The target was an aryl-sulfate sulfotransferase from Alphaproteobacteria. Its site lay along one face of a helix, the loop preceding it and a nearby turn between strands.

Target sequence: MAVRKRSITIAGHRTSYSIEDAFQDGLATLADKEGLSVAALIARIDAQRPPDANLSSALRLYVLQAAREGRLADHAPTGQAPTGQDPPAPNAPHPR

Starting minibinder, 93 residues: GIEKMIKYISKQADKYAKKIKPKEVMADVIITMGRYFRQNGLMHIVKTKKEFKKFLKEIGKKSKYFKKILKKMSKKEFKKQYKFLRSFNSPNQ

The two are predicted to dock like this:
Amino acid sequence: MAVRKRSITIAGHRTSYSIEDAFQDGLATLADKEGLSVAALIARIDAQRPPDANLSSALRLYVLQAAREGRLADHAPTGQAPTGQDPPAPNAPHPR
Amino acid sequence: GIEKMIKYISKQADKYAKKIKPKEVMADVIITMGRYFRQNGLMHIVKTKKEFKKFLKEIGKKSKYFKKILKKMSKKEFKKQYKFLRSFNSPNQ
């Protein structure tokens, strides 16, 4: 999965970071659970990170820690958008 | 100081009037407050919703645009923004 450069604007300043799509999707899920924009969540993480940690690394570690705590597990288990529901597997049509 | 923070935030809110969505302006305000209070060890100043609302009102006195946003904010949204501000103090979620 490719690392992609991304930008957000906070207080009139553009902030750039580079993370893979899977981590961006994780941030989107976590932000949605708190009712925050992704930009607001990233800004909070930026404000709280140690001075010696770069933002991209802090974002990846935030998502990793959330996954370890099961905070991403409240969504569909595999290959799903950040929703709380699996596809309806028991009612899958059988063409026979 | 706190007065300088309020003045800065008010100018930023007016600067971004109509350039970004109202909820993004509110997020910027909360982020600036949260960062300032955390970095200066001042999170205790906003330990109640009443104190938080007081700061929002002070910003609204200096920015008509932010005052409009504040007037339209529901009780549910106010609680959400307060929770977001407090989360700058304790990131263990």
């Amino acid at each position: 999965m490719a690392v992609r450069k991304r930008s957000i604007t906070i207080a009139g300043h553009r902030t750039s970071y580079s993370i893979e799509d899977a981590f961006q999707d994780g941030l989107a899920t976590l932000a949605d659970k708190e009712g925050l924009s992704v930009a607001a969540l990233i800004a909070r993480i930026d404000a709280q990170r140690p001075p010696d940690a770069n933002l991209s690394s802090a974002l990846r570690l935030y998502v990793l820690q959330a996954a370890r705590e099961g905070r991403l597990a409240d969504h569909a288990p595999t290959g799903q958008a950040p929703t709380g529901q699996d596809p309806p597997a028991p009612n899958a049509p059988h063409p026979r | 100081g706190i007065e300088k923070m309020i003045k800065y935030i008010s100018k930023q809110a007016d600067k971004y009037a109509k350039k970004i969505k109202p909820k993004e302006v509110m997020a910027d305000v909360i982020i600036t407050m949260g960062r300032y209070f955390r970095q200066n060890g001042l999170m205790h100043i906003v330990k109640t919703k009443k104190e938080f609302k007081k700061f929002l009102k002070e910003i609204g006195k200096k920015s008509k645009y932010f005052k409009k946003i504040l007037k339209k904010m529901s009780k549910k949204e106010f609680k959400k923004q307060y929770k977001f501000l407090r989360s700058f103090n304790s990131p263990n979620q």

Initially, binder helices 2 and 5 met the target helix from Ala40 to Gln48, while helices 1 and 2 reached the turn at Ala11 and Gly12. All structures were computational predictions, and outcomes came from scoring their interfaces rather than from measurement. Each design was built on and compared with the best so far, called the parent.

## Design 1: position 27

Glutamate was put in place of Ala27, a helix 2 residue that only grazed target Ala40. The design scored far above the starting binder and became the parent. Glu27 lay against Ala40 and hydrogen-bonded to the backbone and side chain of target Ser37. Anchoring a carboxylate near the start of the target helix probably outweighed losses elsewhere, including binder Arg35's salt bridge to target Asp46.

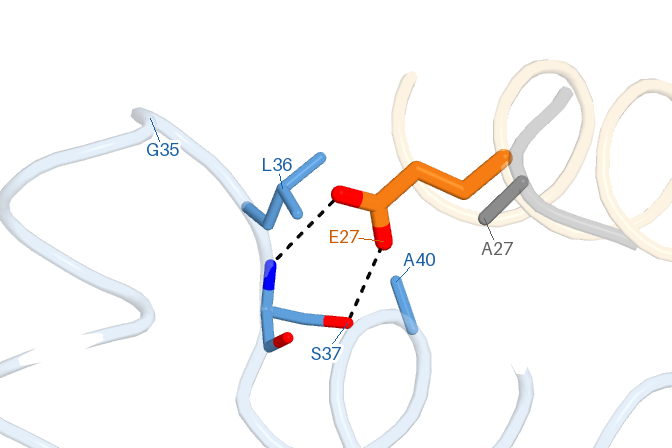
Glutamate (orange) in place of Ala27 (gray), with target Gly35, Leu36, Ser37 and Ala40 in blue. Only one of the repeated predictions is pictured each time, with dashes for its possible hydrogen bonds; a bond that most other predictions lack is treated as absent in the text.

## Design 2: position 12

Lysine went in place of Gln12, which sat in helix 1 without a lasting target contact. This scored far below the parent. Lys12 hydrogen-bonded to the target Ala11 backbone, but binder Arg38 and Lys80 lost their bonds to the backbones of target Ala47 and Gly35, apparently a poor exchange.

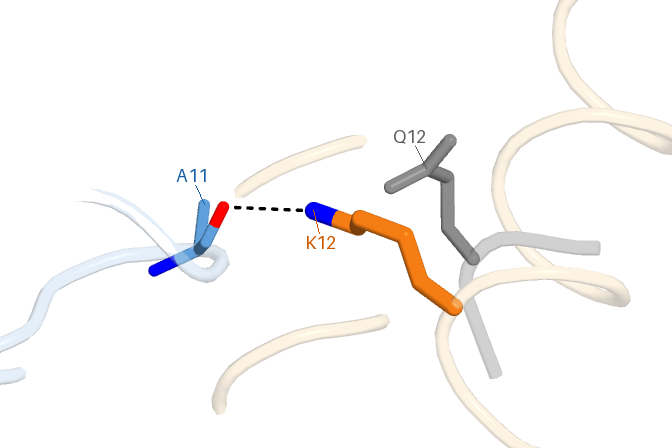
Lysine in place of Gln12, with target Ala11.

## Design 3: position 85

This design had tyrosine in place of Leu85, a helix 5 residue with no regular target partner. It scored far below the parent. Tyr85 found no partner either, and binder Lys80 lost hold of target Gly35. The larger ring may have shifted helix 5.

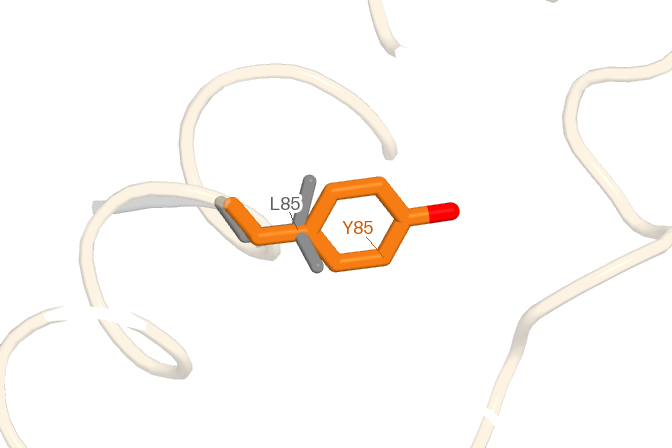
Tyrosine in place of Leu85, with no target residue near enough to show.

## Design 4: positions 16 and 23

Glutamate in place of Tyr16 was paired with isoleucine in place of Lys23. In helix 1, Tyr16 had touched target Ala11 and hydrogen-bonded to its backbone; in helix 2, Lys23 had brushed target Gly35. The pair scored above the parent, and both mutations were carried forward. Glu16 only skimmed the target turn and Ile23 had no stable contact, but binder Asp28 gained a bond to the Ala11 backbone and Arg35 regained its salt bridge. The benefit may have been indirect, and this design alone could not assign it to either mutation.

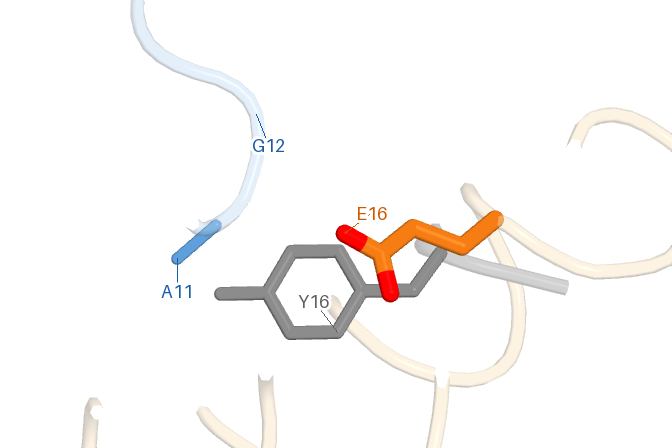
Glutamate in place of Tyr16, with target Ala11 and Gly12.

## Design 5: positions 16 and 49

Tyrosine went in place of Glu16, at the fringe of the target turn, and glutamate in place of Lys49, outside the interface in helix 3. Together they scored far below the parent. Tyr16 grazed target Gly12 and Glu49 stayed unengaged, so the contacts did not explain the drop.

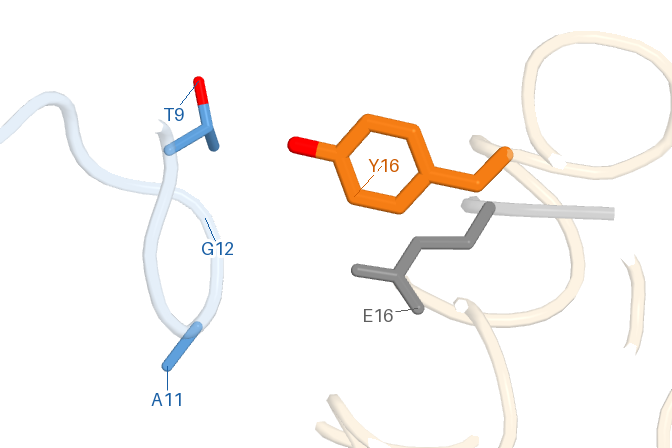
Tyrosine in place of Glu16, with target Thr9, Ala11 and Gly12.

## Design 6: position 28

Glutamine was introduced in place of Asp28, which rested against target Ala11 from helix 2 and bonded to its backbone. The result scored below the parent. Gln28 hydrogen-bonded to the backbones of target Thr9 and Ala11, but binder Ile31 lost contact with target Ile10. Extra polar bonding may not have repaid the disturbed hydrophobic packing.

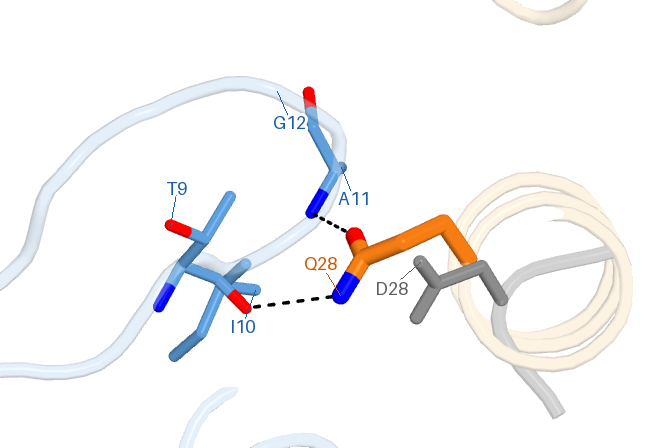
Glutamine in place of Asp28, with target Thr9 through Gly12.

## Design 7: position 35

Helix 2 received glutamine in place of Arg35, the salt-bridge partner of target Asp46. This design scored below the parent. Shorter and neutral, Gln35 made only glancing contact with target Ile10, Ala43 and Ala47, suggesting that the charge pair mattered.

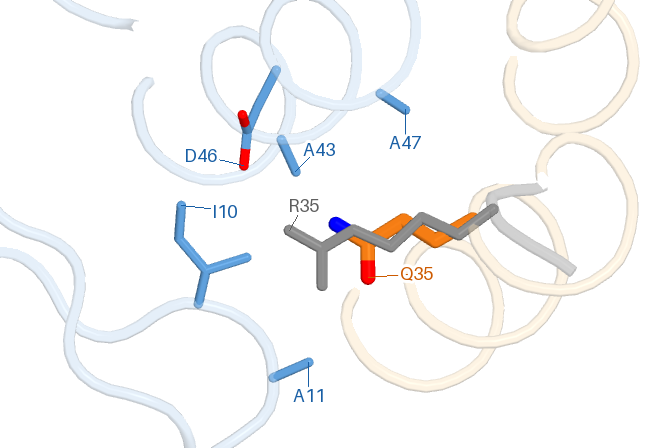
Glutamine in place of Arg35, with target Ile10, Ala43, Asp46 and Ala47.

## Design 8: positions 16 and 58

Tyrosine in place of Glu16, beside the target turn, accompanied leucine in place of Glu58, a helix 3 residue without a target partner. The combination scored far below the parent. Tyr16 brushed target Thr9 and Gly12, and Leu58 remained outside the interface. Binder Asp28 and Ile31 lost their packing against target Ala11 and Ile10, respectively, which may have contributed.

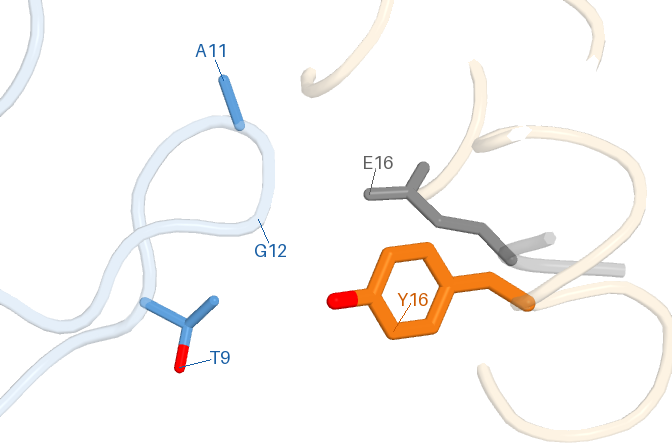
Tyrosine in place of Glu16, with target Thr9, Ala11 and Gly12.

## Design 9: position 16

The sole mutation was tyrosine in place of Glu16, which lightly touched target Ala11 and Gly12. It scored far below the parent, so this mutation could have sufficed for the drops in designs 5 and 8. Tyr16 grazed target Thr9 and Gly12; binder Tyr8 bonded to the Ala11 backbone, while Ile31 parted from target Ile10. Glutamate's smaller size or negative charge may have suited this edge better, although no contact loss was common to all three designs.

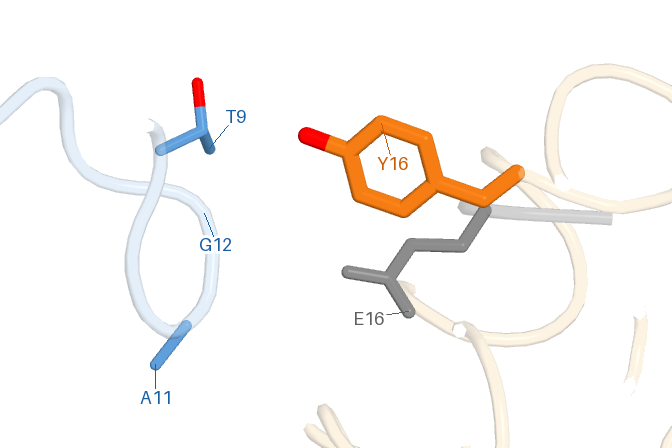
Tyrosine in place of Glu16, with target Thr9, Ala11 and Gly12.

## Design 10: position 80

Arginine went in place of Lys80, which reached from helix 5 to touch target Gly35 and hydrogen-bond to its backbone. The design scored about level with the parent, which was retained. Arg80 made the same contacts, presumably because either long, basic side chain could donate to a backbone carbonyl.

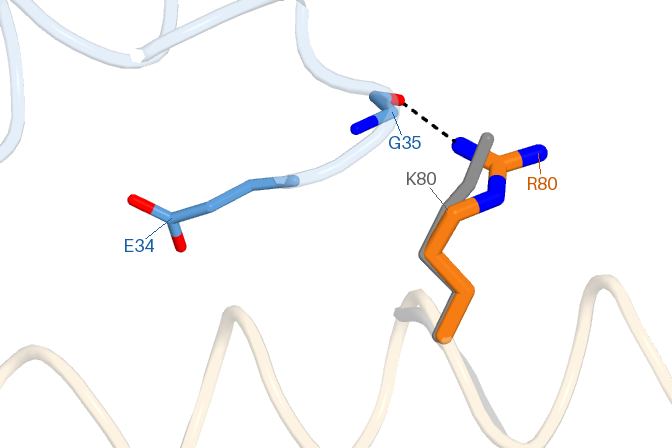
Arginine in place of Lys80, with target Glu34 and Gly35.

## Design 11: position 27

Aspartate was put in place of Glu27, which bonded to target Ser37 and lay against Ala40. This scored far below the parent. Asp27 kept only a faint contact with Ser37. Its charge was the same, but a side chain shorter by one methylene apparently lacked the reach.

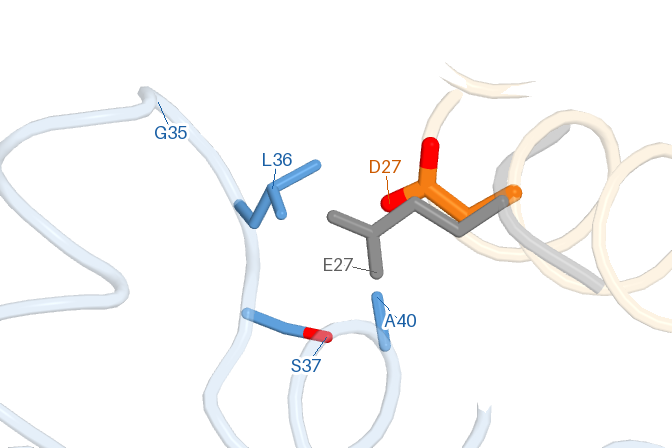
Aspartate in place of Glu27, with target Gly35, Leu36, Ser37 and Ala40.

## Design 12: positions 23 and 28

Lysine in place of Ile23, which had no stable target contact, joined glutamine in place of Asp28, the partner of target Ala11. The pair scored below the parent. Lys23 was unengaged, Gln28 bonded to the target Thr9 and Ala11 backbones, and binder Ile31 again lost target Ile10. The resemblance to design 6 pointed to glutamine as the likely cause.

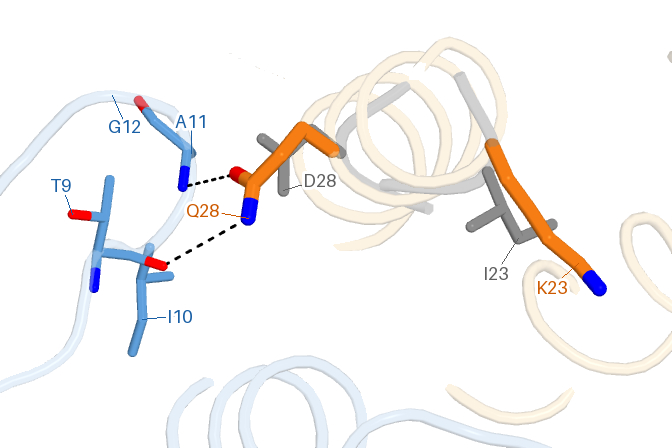
Glutamine in place of Asp28 and lysine in place of Ile23, with target Thr9 through Gly12.

## Design 13: position 28

With serine in place of Asp28, which had bonded to the target Ala11 backbone, the design scored below the parent. Ser28 merely skimmed Ala11 and Gly12, and binder Ile31 lost contact with target Ala40. Since a longer neutral residue had also fallen short, aspartate's length, charge or both probably mattered.

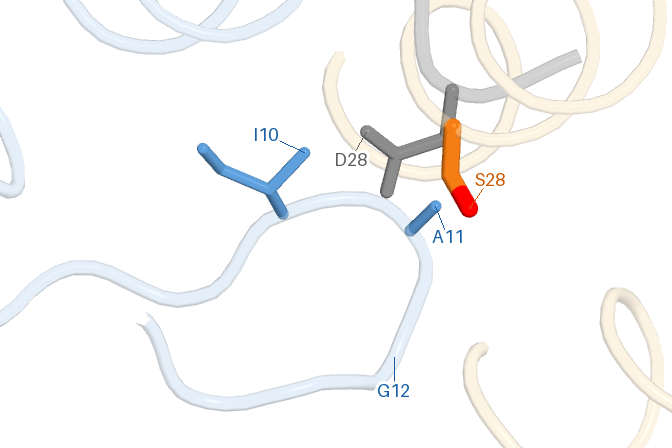
Serine in place of Asp28, with target Ile10, Ala11 and Gly12.

## Design 14: position 20

Leucine went in place of Ile20, a loop residue with no persistent target contact. The design scored roughly the same as the parent and was not kept. Leu20 was likewise unengaged, consistent with a mild hydrophobic exchange outside the interface.

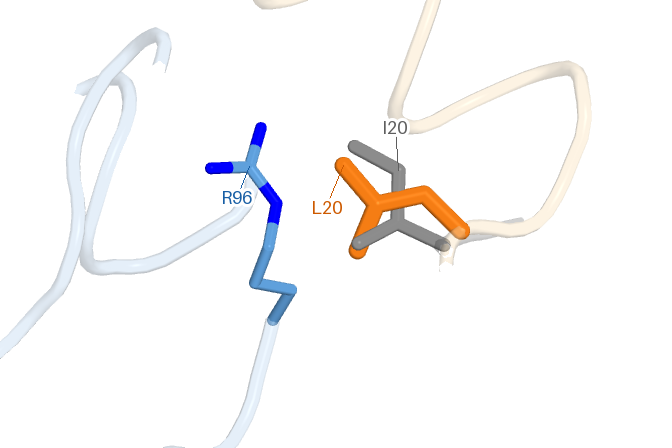
Leucine in place of Ile20, with target Arg96.

## Design 15: positions 16 and 35

Tyrosine in place of Glu16, near the target turn, was combined with glutamine in place of Arg35, the partner of target Asp46. They scored far below the parent. Tyr16 settled against target Gly12 and Gln35 against Ala47, but losses included the salt bridge and binder Asp28's bond to target Ala11. Each mutation had been unfavorable alone, so both probably contributed.

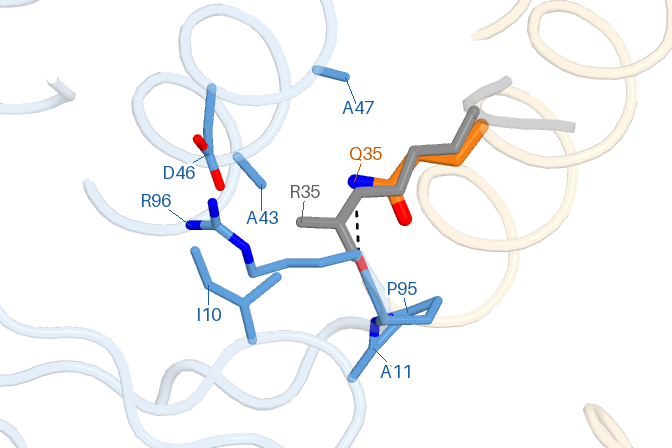
Glutamine in place of Arg35, with target residues including Ala43, Asp46 and Ala47.

## Design 16: positions 28 and 90

This design carried glutamine in place of Asp28, which bonded to target Ala11, and proline in place of Ser90, a loop residue grazing target Gln48. It scored below the parent. Pro90 kept that light contact, while Gln28 bonded to target Thr9 and Ala11 and binder Ile31 traded target Ile10 for Ala11. Proline apparently did not offset the glutamine's cost.

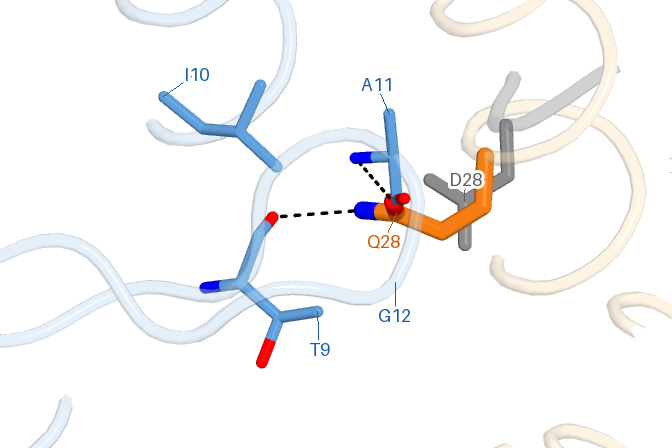
Glutamine in place of Asp28, with target Thr9 through Gly12.

## Design 17: position 38

Tryptophan was put in place of Arg38, a helix 2 residue that lay along target Ala47 and Gln48 and bonded to the Ala47 backbone. The result scored far below the parent. Trp38 retained only the Gln48 contact, and the backbone of binder Ser87 lost its bond to Gln48. Although binder Gln39 picked up a bond to Ala47, the rigid ring probably fitted this helix end less well than flexible, positive arginine.

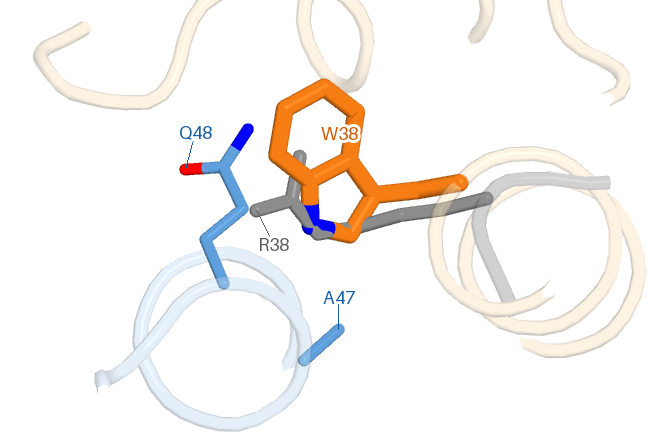
Tryptophan in place of Arg38, with target Ala47 and Gln48.

## Design 18: positions 80 and 89

Helix 5 received arginine in place of Lys80, which bonded to target Gly35, and glutamine in place of Asn89, which brushed target Gln48. Scoring about even with the parent, the design did not replace it. Arg80 touched Gly35 without the hydrogen bond, and Gln89 still brushed Gln48. Added packing between binder Glu27 and target Ser37 may have compensated for the lost bond.

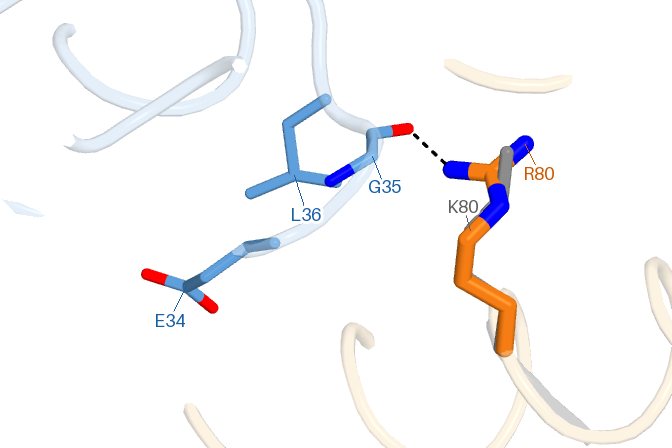
Arginine in place of Lys80, with target Glu34, Gly35 and Leu36.

## The resulting binder

Design 4 was the best overall and scored far above the start, with a confidently predicted interface. It carried glutamate in place of Tyr16, isoleucine in place of Lys23 and glutamate in place of Ala27.

Final sequence: GIEKMIKYISKQADKEAKKIKPIEVMEDVIITMGRYFRQNGLMHIVKTKKEFKKFLKEIGKKSKYFKKILKKMSKKEFKKQYKFLRSFNSPNQ

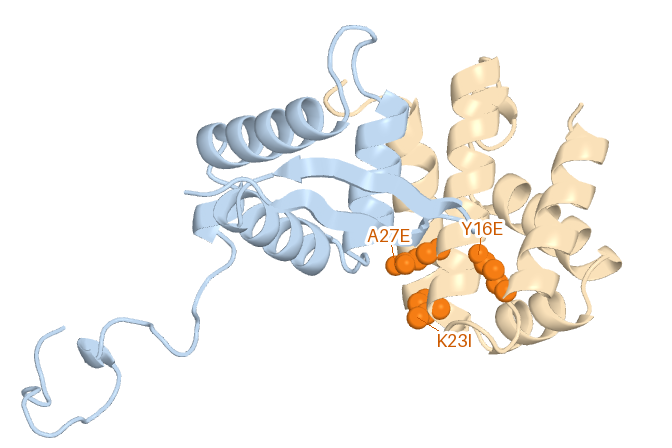
The final complex, with the target pale blue, the binder pale orange and side chains differing from the start as orange spheres.

The predictions favored a hydrophobic center bordered by polar side chains of suitable reach. Binder Ile31 covered target Ile10, Ala40 and Ala43, while Phe84 and Phe88 together covered Leu36, Ala40, Arg44 and Ala47. Binder Ser87 hydrogen-bonded to target Arg44 and Gln48. These binder positions were never mutated, so their importance was inferred from contacts.

Around them, the predictions favored glutamate at 27 for target Ser37, aspartate at 28 for Ala11, arginine at 35 for Asp46, arginine at 38 for Ala47 and Gln48, and lysine or arginine at 80 for Gly35. Glutamate was strongly preferred to tyrosine at 16, despite little direct contact. They disfavored shortening residue 27, the neutral replacements tried at 28 and 35, tryptophan at 38, lysine at 12 and tyrosine at 85, even where a new hydrogen bond appeared.